# Fitting a nanobody to the helical face of a bacterial carrier domain

The most distinctive residue of this site is a glycine. With no side chain in the way, it offers its backbone to a binder, right beside a hydrophobic patch of leucines and a phenylalanine. The target is a bacterial carrier domain-containing protein, and the binder is a nanobody (VHH), numbered sequentially rather than by an antibody scheme.

Target sequence: MPDARNLERLLTTLFSEQLNVQVPSVETDLIETGLVDSLTFVEFLAQLEEGFGIQVSLEDLEIDHFRTISRIAGFIATKTRHLAAEAPAKLRA

Starting nanobody: QVQLQESGGGLVQPGGSLRLSCAASGTDLSLYNMGWYRQAPGKERELVASIGVDGSTKYAESVEGRFTISRDNVKNTLYLQMNSLKPEDTAMYYCRDFLFGSWGQGTQVTVSS

Every structure here is predicted, and every effect is computed from the modelled interface rather than measured.

The glycine is the target's Gly51, and it initially forms backbone hydrogen bonds with the nanobody's Asn33 and Phe98. Nanobody residues Leu31 and Tyr32 in CDR1, with Leu99 and Phe100 in CDR3, cover the patch formed by target Leu10, Leu14 and Phe52. CDR2 reaches across to target Thr80 and Ala84.

All replacements are in the nanobody. Each design is built on the running best, initially the starting sequence, and its replacements are kept only if it comes out ahead.

## Position 100 in CDR3, with CDR1 and CDR2 alongside

Histidine in place of Phe100 scores far below the running best. The phenylalanine lies against target Leu10, Thr13, Leu14 and Gln18, while the histidine design has no reliable placement. A smaller, more polar ring may give up hydrophobic contact that nothing else in this sequence makes good.

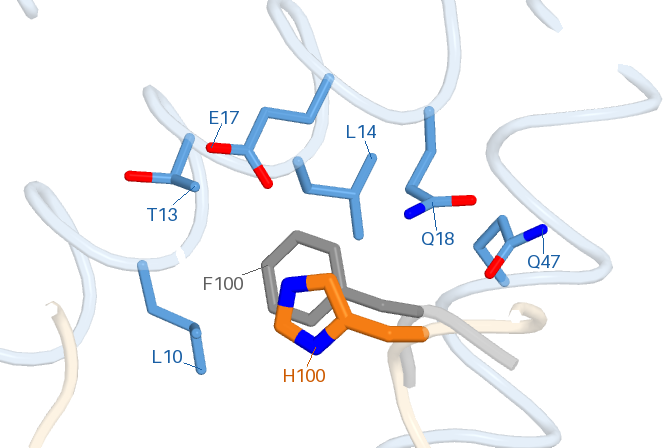
Histidine in place of Phe100 near target Leu10, Leu14 and Gln18, with the old side chain gray, the new one orange and target residues blue. Dashes in these pictures mark polar contacts in a single prediction; a bond that most other predictions lack is treated as absent in the text.

With lysine in place of Asp54 and serine in place of Gly101, computed binding goes down sharply. Asp54 in CDR2 rests on target Met1 and Ala84, whereas Gly101 in CDR3 has no consistent contact. The model cannot settle on a complex. Reversing the charge at 54 could be responsible, but so could restricting the backbone at 101.

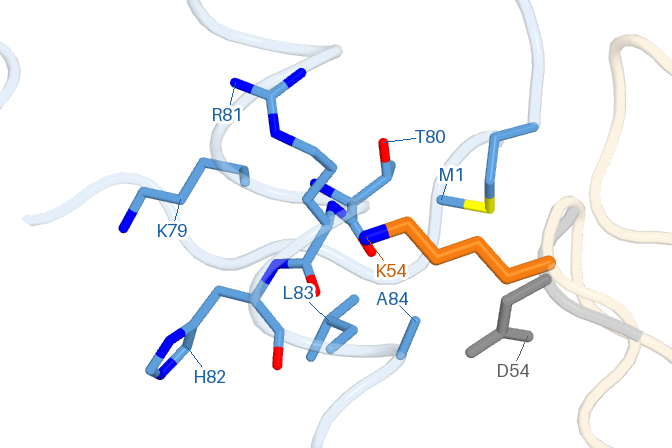
Lysine in place of Asp54, overlaid on the earlier pose near target Met1, Thr80 and Ala84.

Lysine in place of Asn33, together with histidine in place of Phe100, is predicted to destabilize the complex severely. Asn33 normally touches target Gly51 and Phe52 besides making its backbone bond, and this design has no dependable pose. The histidine alone does similar damage, so we learn little about the lysine.

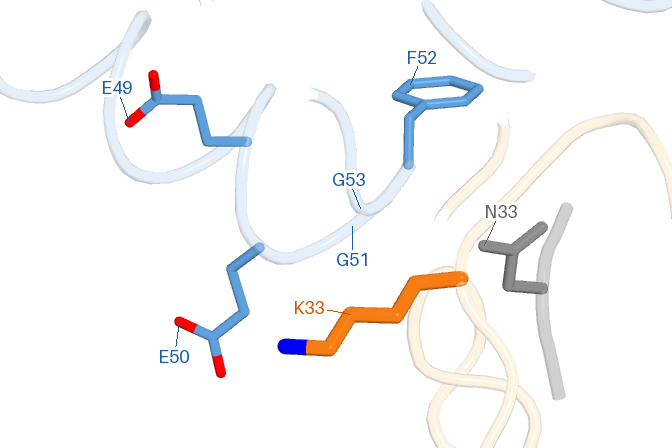
Lysine in place of Asn33 beside target Glu50, Gly51 and Phe52.

The next design has glycine in place of Asp54, and the modelled interface deteriorates badly. Its docking is too uncertain to read contacts from. Since this is a single replacement, the aspartate evidently matters, perhaps by resting on target Met1 and Ala84, perhaps by keeping CDR2 less flexible than glycine would.

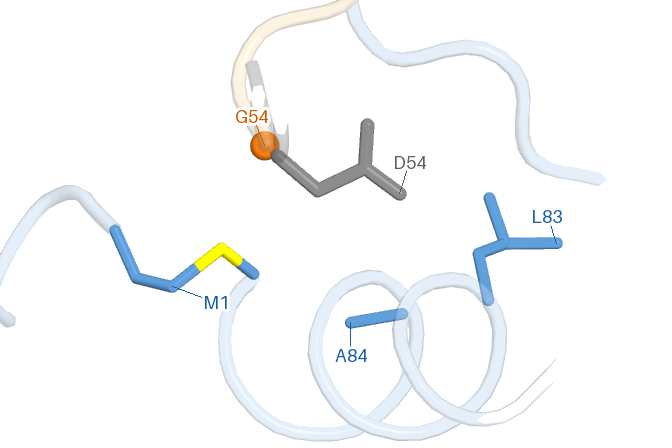
Glycine in place of Asp54, overlaid on the earlier pose near target Met1, Leu83 and Ala84.

## The leucine patch and the rim around Glu50

Combining valine in place of Leu31 with arginine in place of Tyr59 lowers computed binding. The shorter valine keeps target Leu10 but trades Asn6 for Pro2. In CDR2, Tyr59 has a backbone hydrogen bond to Leu91 in the target's tail, and the arginine makes no lasting contact. Either change could account for the drop.

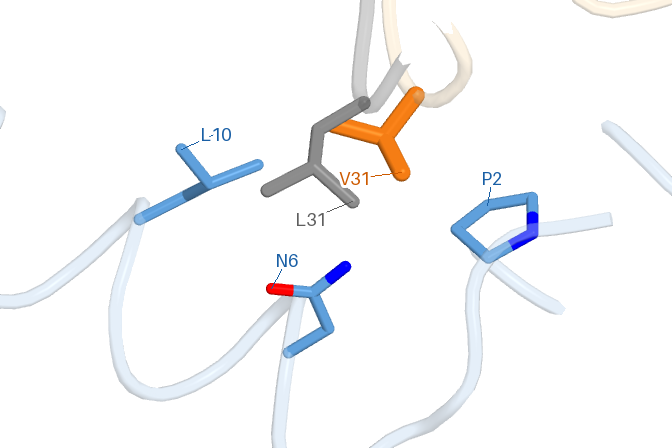
Valine in place of Leu31 among target Pro2, Asn6 and Leu10.

Tryptophan in place of Phe100 scores far below the running best, with no convincing binding mode. More hydrophobic surface is evidently not enough. The double ring may be too bulky for the spot phenylalanine occupies between target Leu10, Leu14 and Gln18.

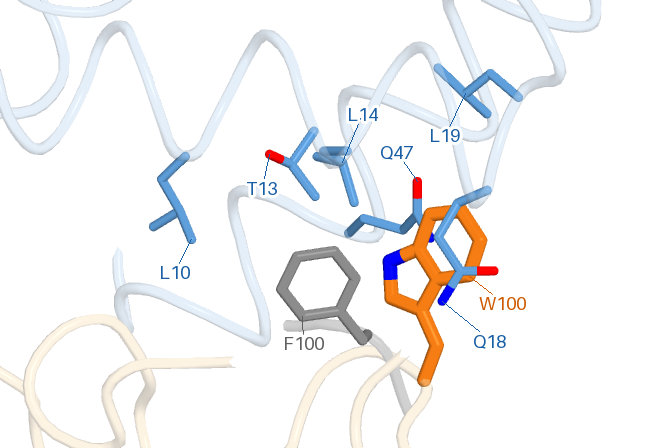
Tryptophan in place of Phe100, overlaid on the earlier pose near target Leu10, Leu14 and Gln18.

The modelled interface deteriorates with tyrosine in place of Ser56 and asparagine in place of Phe98. The tyrosine turns a glancing CDR2 contact with target Pro88 into real packing, and the asparagine keeps both the contact with target Glu50 and the backbone bond to Gly51. Elsewhere, the nanobody's Val53 comes off target Thr80. That loss may contribute, but the blame cannot be divided between the two replacements.

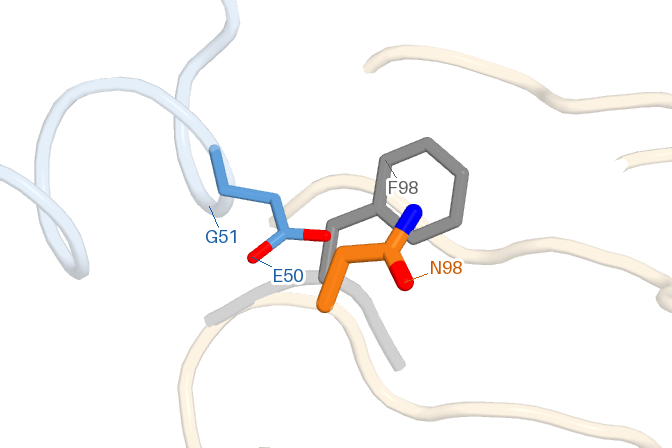
Asparagine in place of Phe98 next to target Glu50 and Gly51.

Glutamate in place of Tyr32 plus lysine in place of Phe98 sends computed binding far down. Tyr32 lies on target Leu10 and Phe52, an unfavorable setting for a carboxylate. Lysine might in principle pair with target Glu50, but there is no trustworthy pose to show it. Both aromatic rings go at once, so neither can be singled out.

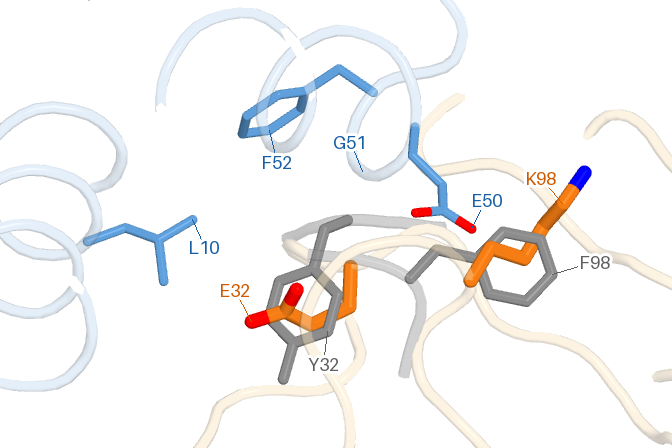
Glutamate in place of Tyr32 and lysine in place of Phe98, overlaid on the earlier pose near target Leu10, Glu50, Gly51 and Phe52.

## Around Phe52 and Thr80

With proline in place of Val53, the design scores about level with the running best. The valine packs against target Thr80, while the proline only brushes Thr80 and Phe52. The nanobody's Gln1 also gains a hydrogen bond, involving backbone, with target Glu17. These small shifts may cancel, and the proline is not kept.

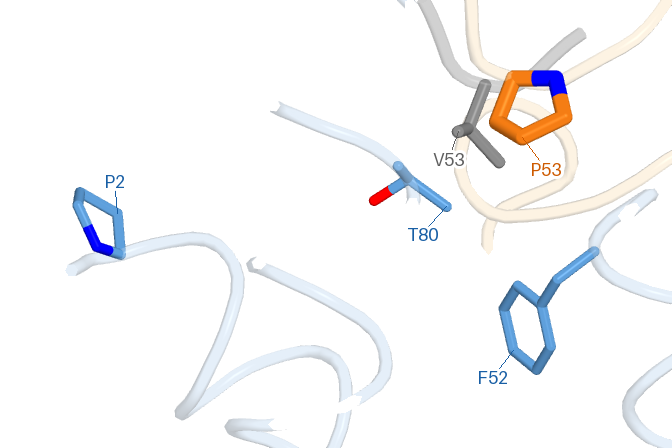
Proline in place of Val53 near target Pro2, Phe52 and Thr80.

Threonine in place of Leu99 is predicted to destabilize the complex greatly. Leu99 sits at the heart of the site, touching target Leu10, Leu14, Gly51 and Phe52, and the threonine design finds no firm placement. A short side chain with a hydroxyl probably fills this hydrophobic hollow poorly.

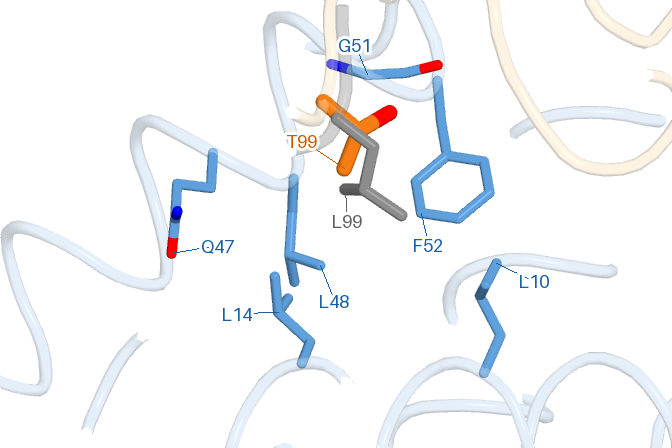
Threonine in place of Leu99, overlaid on the earlier pose among target Leu10, Leu14, Gly51 and Phe52.

Pairing isoleucine in place of Leu31 with tryptophan in place of Phe100 scores far below the running best. Both original residues touch target Leu10, and the new arrangement is unresolved. The tryptophan is enough to cause such a fall, which leaves the isoleucine's effect unknown.

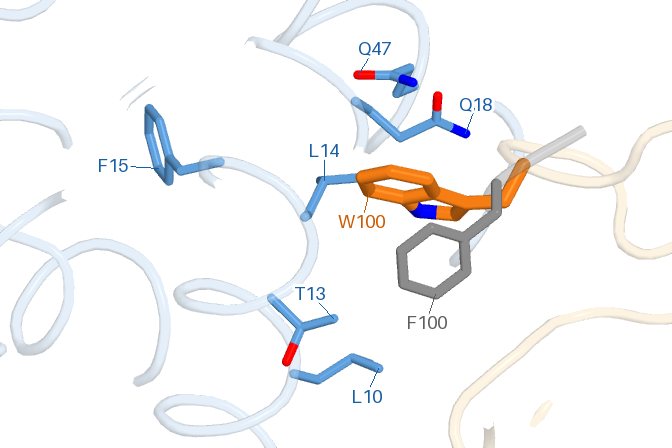
Tryptophan in place of Phe100, overlaid on the earlier pose beside target Leu10, Thr13, Leu14 and Gln18.

Computed binding drops steeply with proline in place of Tyr32, and the predicted docking becomes unreliable. Proline removes the ring that covers target Leu10 and Phe52, and it also constrains the backbone next to the nanobody's Asn33, which bonds to target Gly51. Either could explain the result.

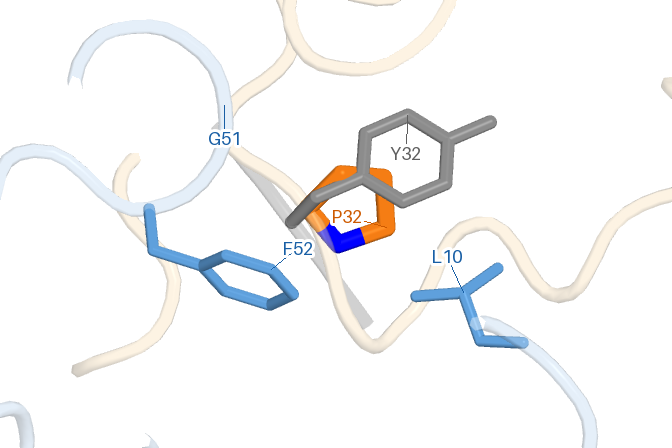
Proline in place of Tyr32 near target Leu10, Gly51 and Phe52.

A design with histidine in place of Asp54 and valine in place of Tyr59 shows a large deterioration of the modelled interface. The original residues contact target Met1 and Ala84, and the backbone of target Leu91, respectively. No credible pose emerges. This fits the other losses of Asp54, although the valine may share the responsibility.

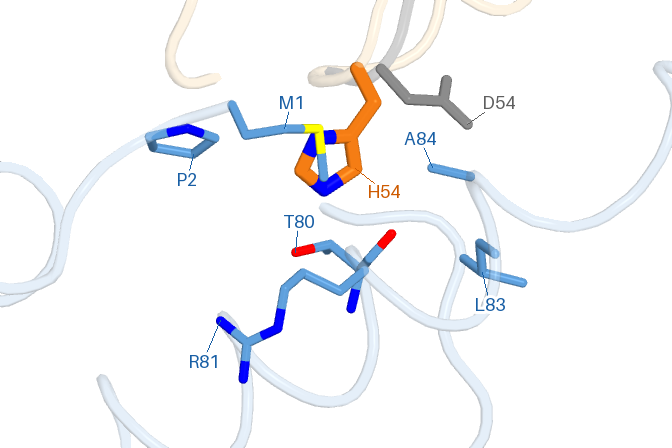
Histidine in place of Asp54, overlaid on the earlier pose near target Met1, Thr80 and Ala84.

Proline in place of Leu99 scores below the running best. The nanobody adopts a different pose, in which proline still touches target Leu10, Gly51 and Phe52 but no longer reaches Leu14. The milder penalty than with threonine suggests that a nonpolar side chain helps here, and that leucine's shape suits the site better still.

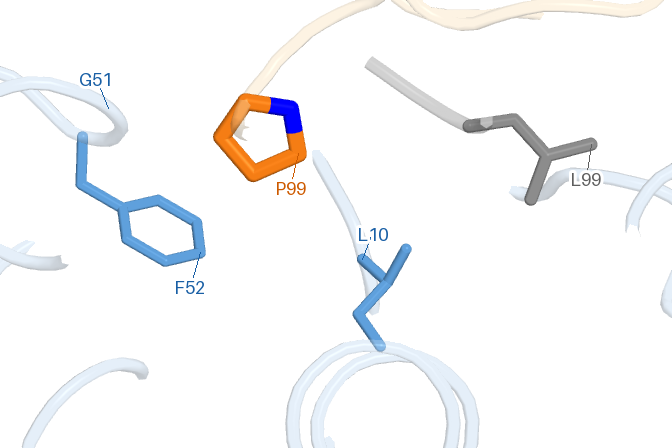
Proline in place of Leu99 near target Leu10, Gly51 and Phe52, with the old binder laid onto the new pose.

## The Gln18 and Pro2 edges, and the backbone at Gly51

Proline in place of Val53, combined with histidine in place of Phe100, improves the modelled interface, and this design becomes the running best. The proline packs on target Pro2 instead of Thr80. The histidine gives up target Leu10, Thr13 and Leu14, but stays against Gln18 and gains a hydrogen bond to it involving backbone. The nanobody's Leu99 leaves target Leu14, packs on Gln47 and adds a similar bond there.

Alone, the proline makes little difference and the histidine is very costly, so the gain belongs to the pair. A plausible reading is that together they seat the nanobody so that polar contacts repay the lost hydrophobic ones.

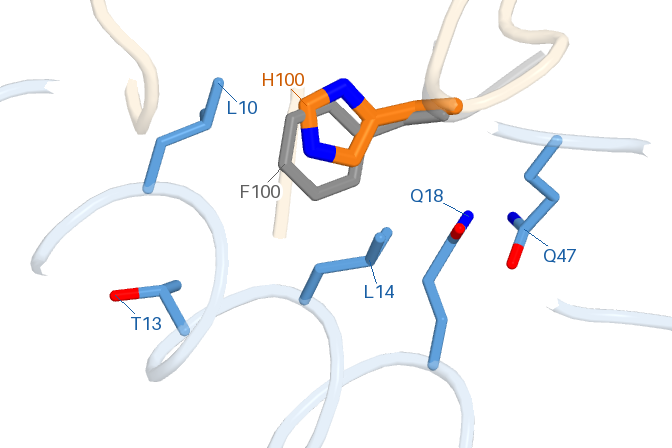
Histidine in place of Phe100 near target Leu14, Gln18 and Gln47.

On this new background, isoleucine in place of Leu31 and tyrosine in place of His100 bring computed binding down heavily. Leu31 touches target Pro2, Asn6 and Leu10 in the running best, and His100 engages Gln18, but the new design has no well-defined pose. The earlier branching of isoleucine or the larger tyrosine ring could each upset the fit.

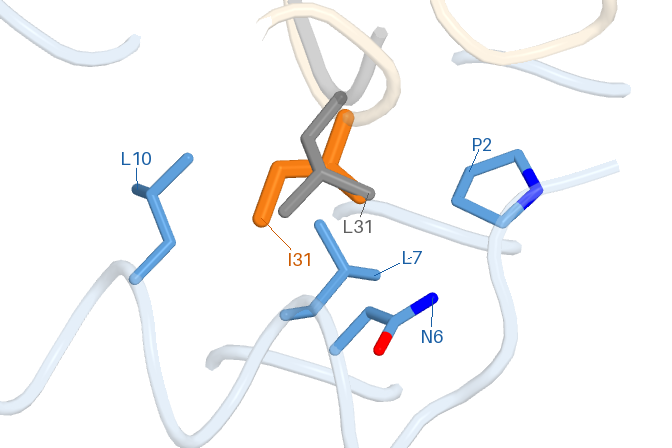
Isoleucine in place of Leu31 near target Pro2, Asn6, Leu7 and Leu10.

Phenylalanine in place of Leu31 scores far below the running best. The ring keeps target Pro2 and Asn6 but loses Leu10, and a new hydrogen bond from the nanobody's Asn33 to the backbone of target Glu50 does not compensate. The position seems to need a particular shape as well as hydrophobicity.

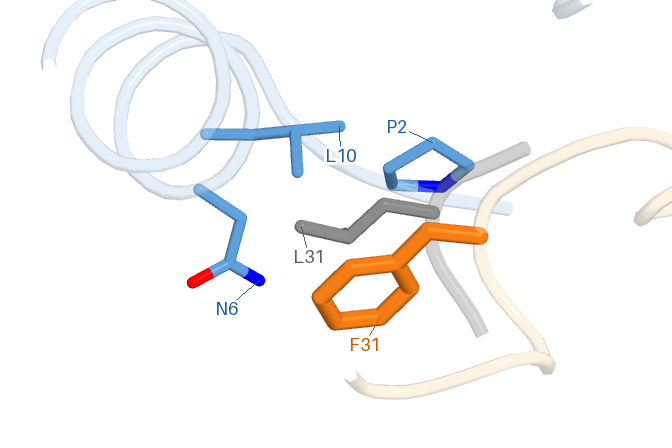
Phenylalanine in place of Leu31 beside target Pro2, Asn6 and Leu10.

Asparagine in place of Phe98, now without a partner replacement, is predicted to destabilize the complex. Phenylalanine packs against target Glu50, whereas asparagine merely grazes Glu50 and Gly51. Glutamate has nonpolar carbons beneath its charge, and a broad ring probably covers them better than a small amide does.

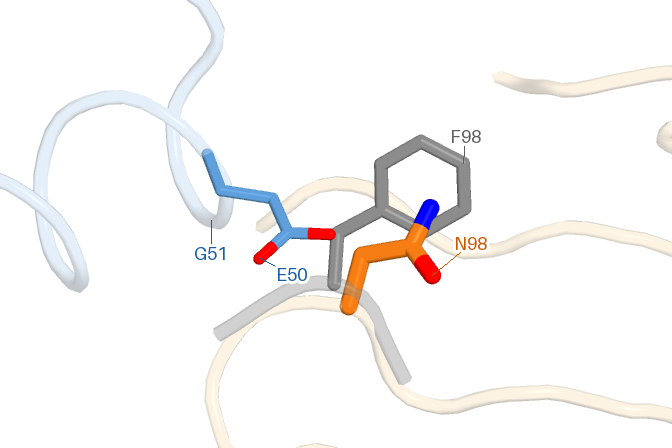
Asparagine in place of Phe98 alongside target Glu50 and Gly51.

Computed binding goes up with lysine in place of Asn33, and the replacement is kept. The backbone bond to target Gly51 survives, although the asparagine's packing on Gly51 and Phe52 disappears. Meanwhile, the nanobody's Pro53 gains contact with target Phe52 and Thr80. The lysine shows no salt bridge, so the benefit may be indirect, with its flexible side chain letting CDR2 settle closer.

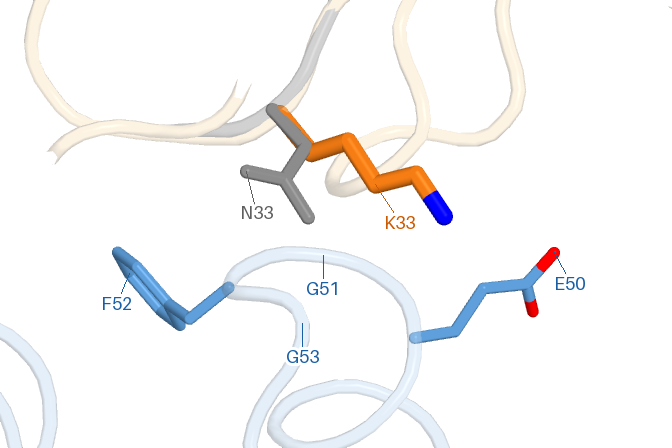
Lysine in place of Asn33 near target Glu50, Gly51, Phe52 and Gly53.

## What this target wants from a binder

The best design overall carries lysine in place of Asn33, proline in place of Val53 and histidine in place of Phe100. It scores far above the starting nanobody, and its interface is predicted with confidence.

Final nanobody: QVQLQESGGGLVQPGGSLRLSCAASGTDLSLYKMGWYRQAPGKERELVASIGPDGSTKYAESVEGRFTISRDNVKNTLYLQMNSLKPEDTAMYYCRDFLHGSWGQGTQVTVSS

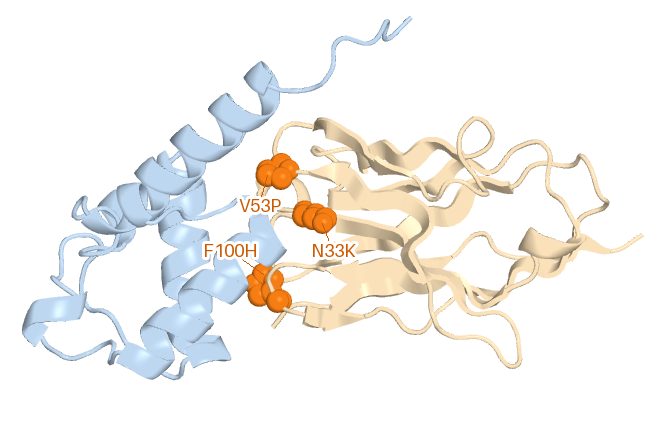
The whole final complex, with the target pale blue, the nanobody pale orange and the side chains that differ from the start as orange spheres.

The predictions favor a closely fitted hydrophobic center. The nanobody's Leu99 covers target Leu10, Leu14, Gly51 and Phe52 in the final model and hydrogen-bonds to Gln47. Leucine at 31 and tyrosine at 32 complete the cover over target Leu10, while an aromatic ring at 98 lies against target Glu50.

Around that center, they favor a backbone bond from position 33 to target Gly51, with lysine preferred once Pro53 and His100 are present. Aspartate stays at 54, where it ends up hydrogen-bonded to the backbone of target Ala84. Pro53 packs against target Pro2, Phe52 and Thr80, and His100 engages target Gln18, but these two are favored as a pair.

The models argue against threonine or proline at 99, proline at 32, phenylalanine at 31, asparagine at 98 and glycine at 54. With valine still at 53, they also disfavor both tryptophan and histidine at 100. The histidine is the wider lesson: a replacement that is costly alone can be part of a better predicted interface when another loop changes with it.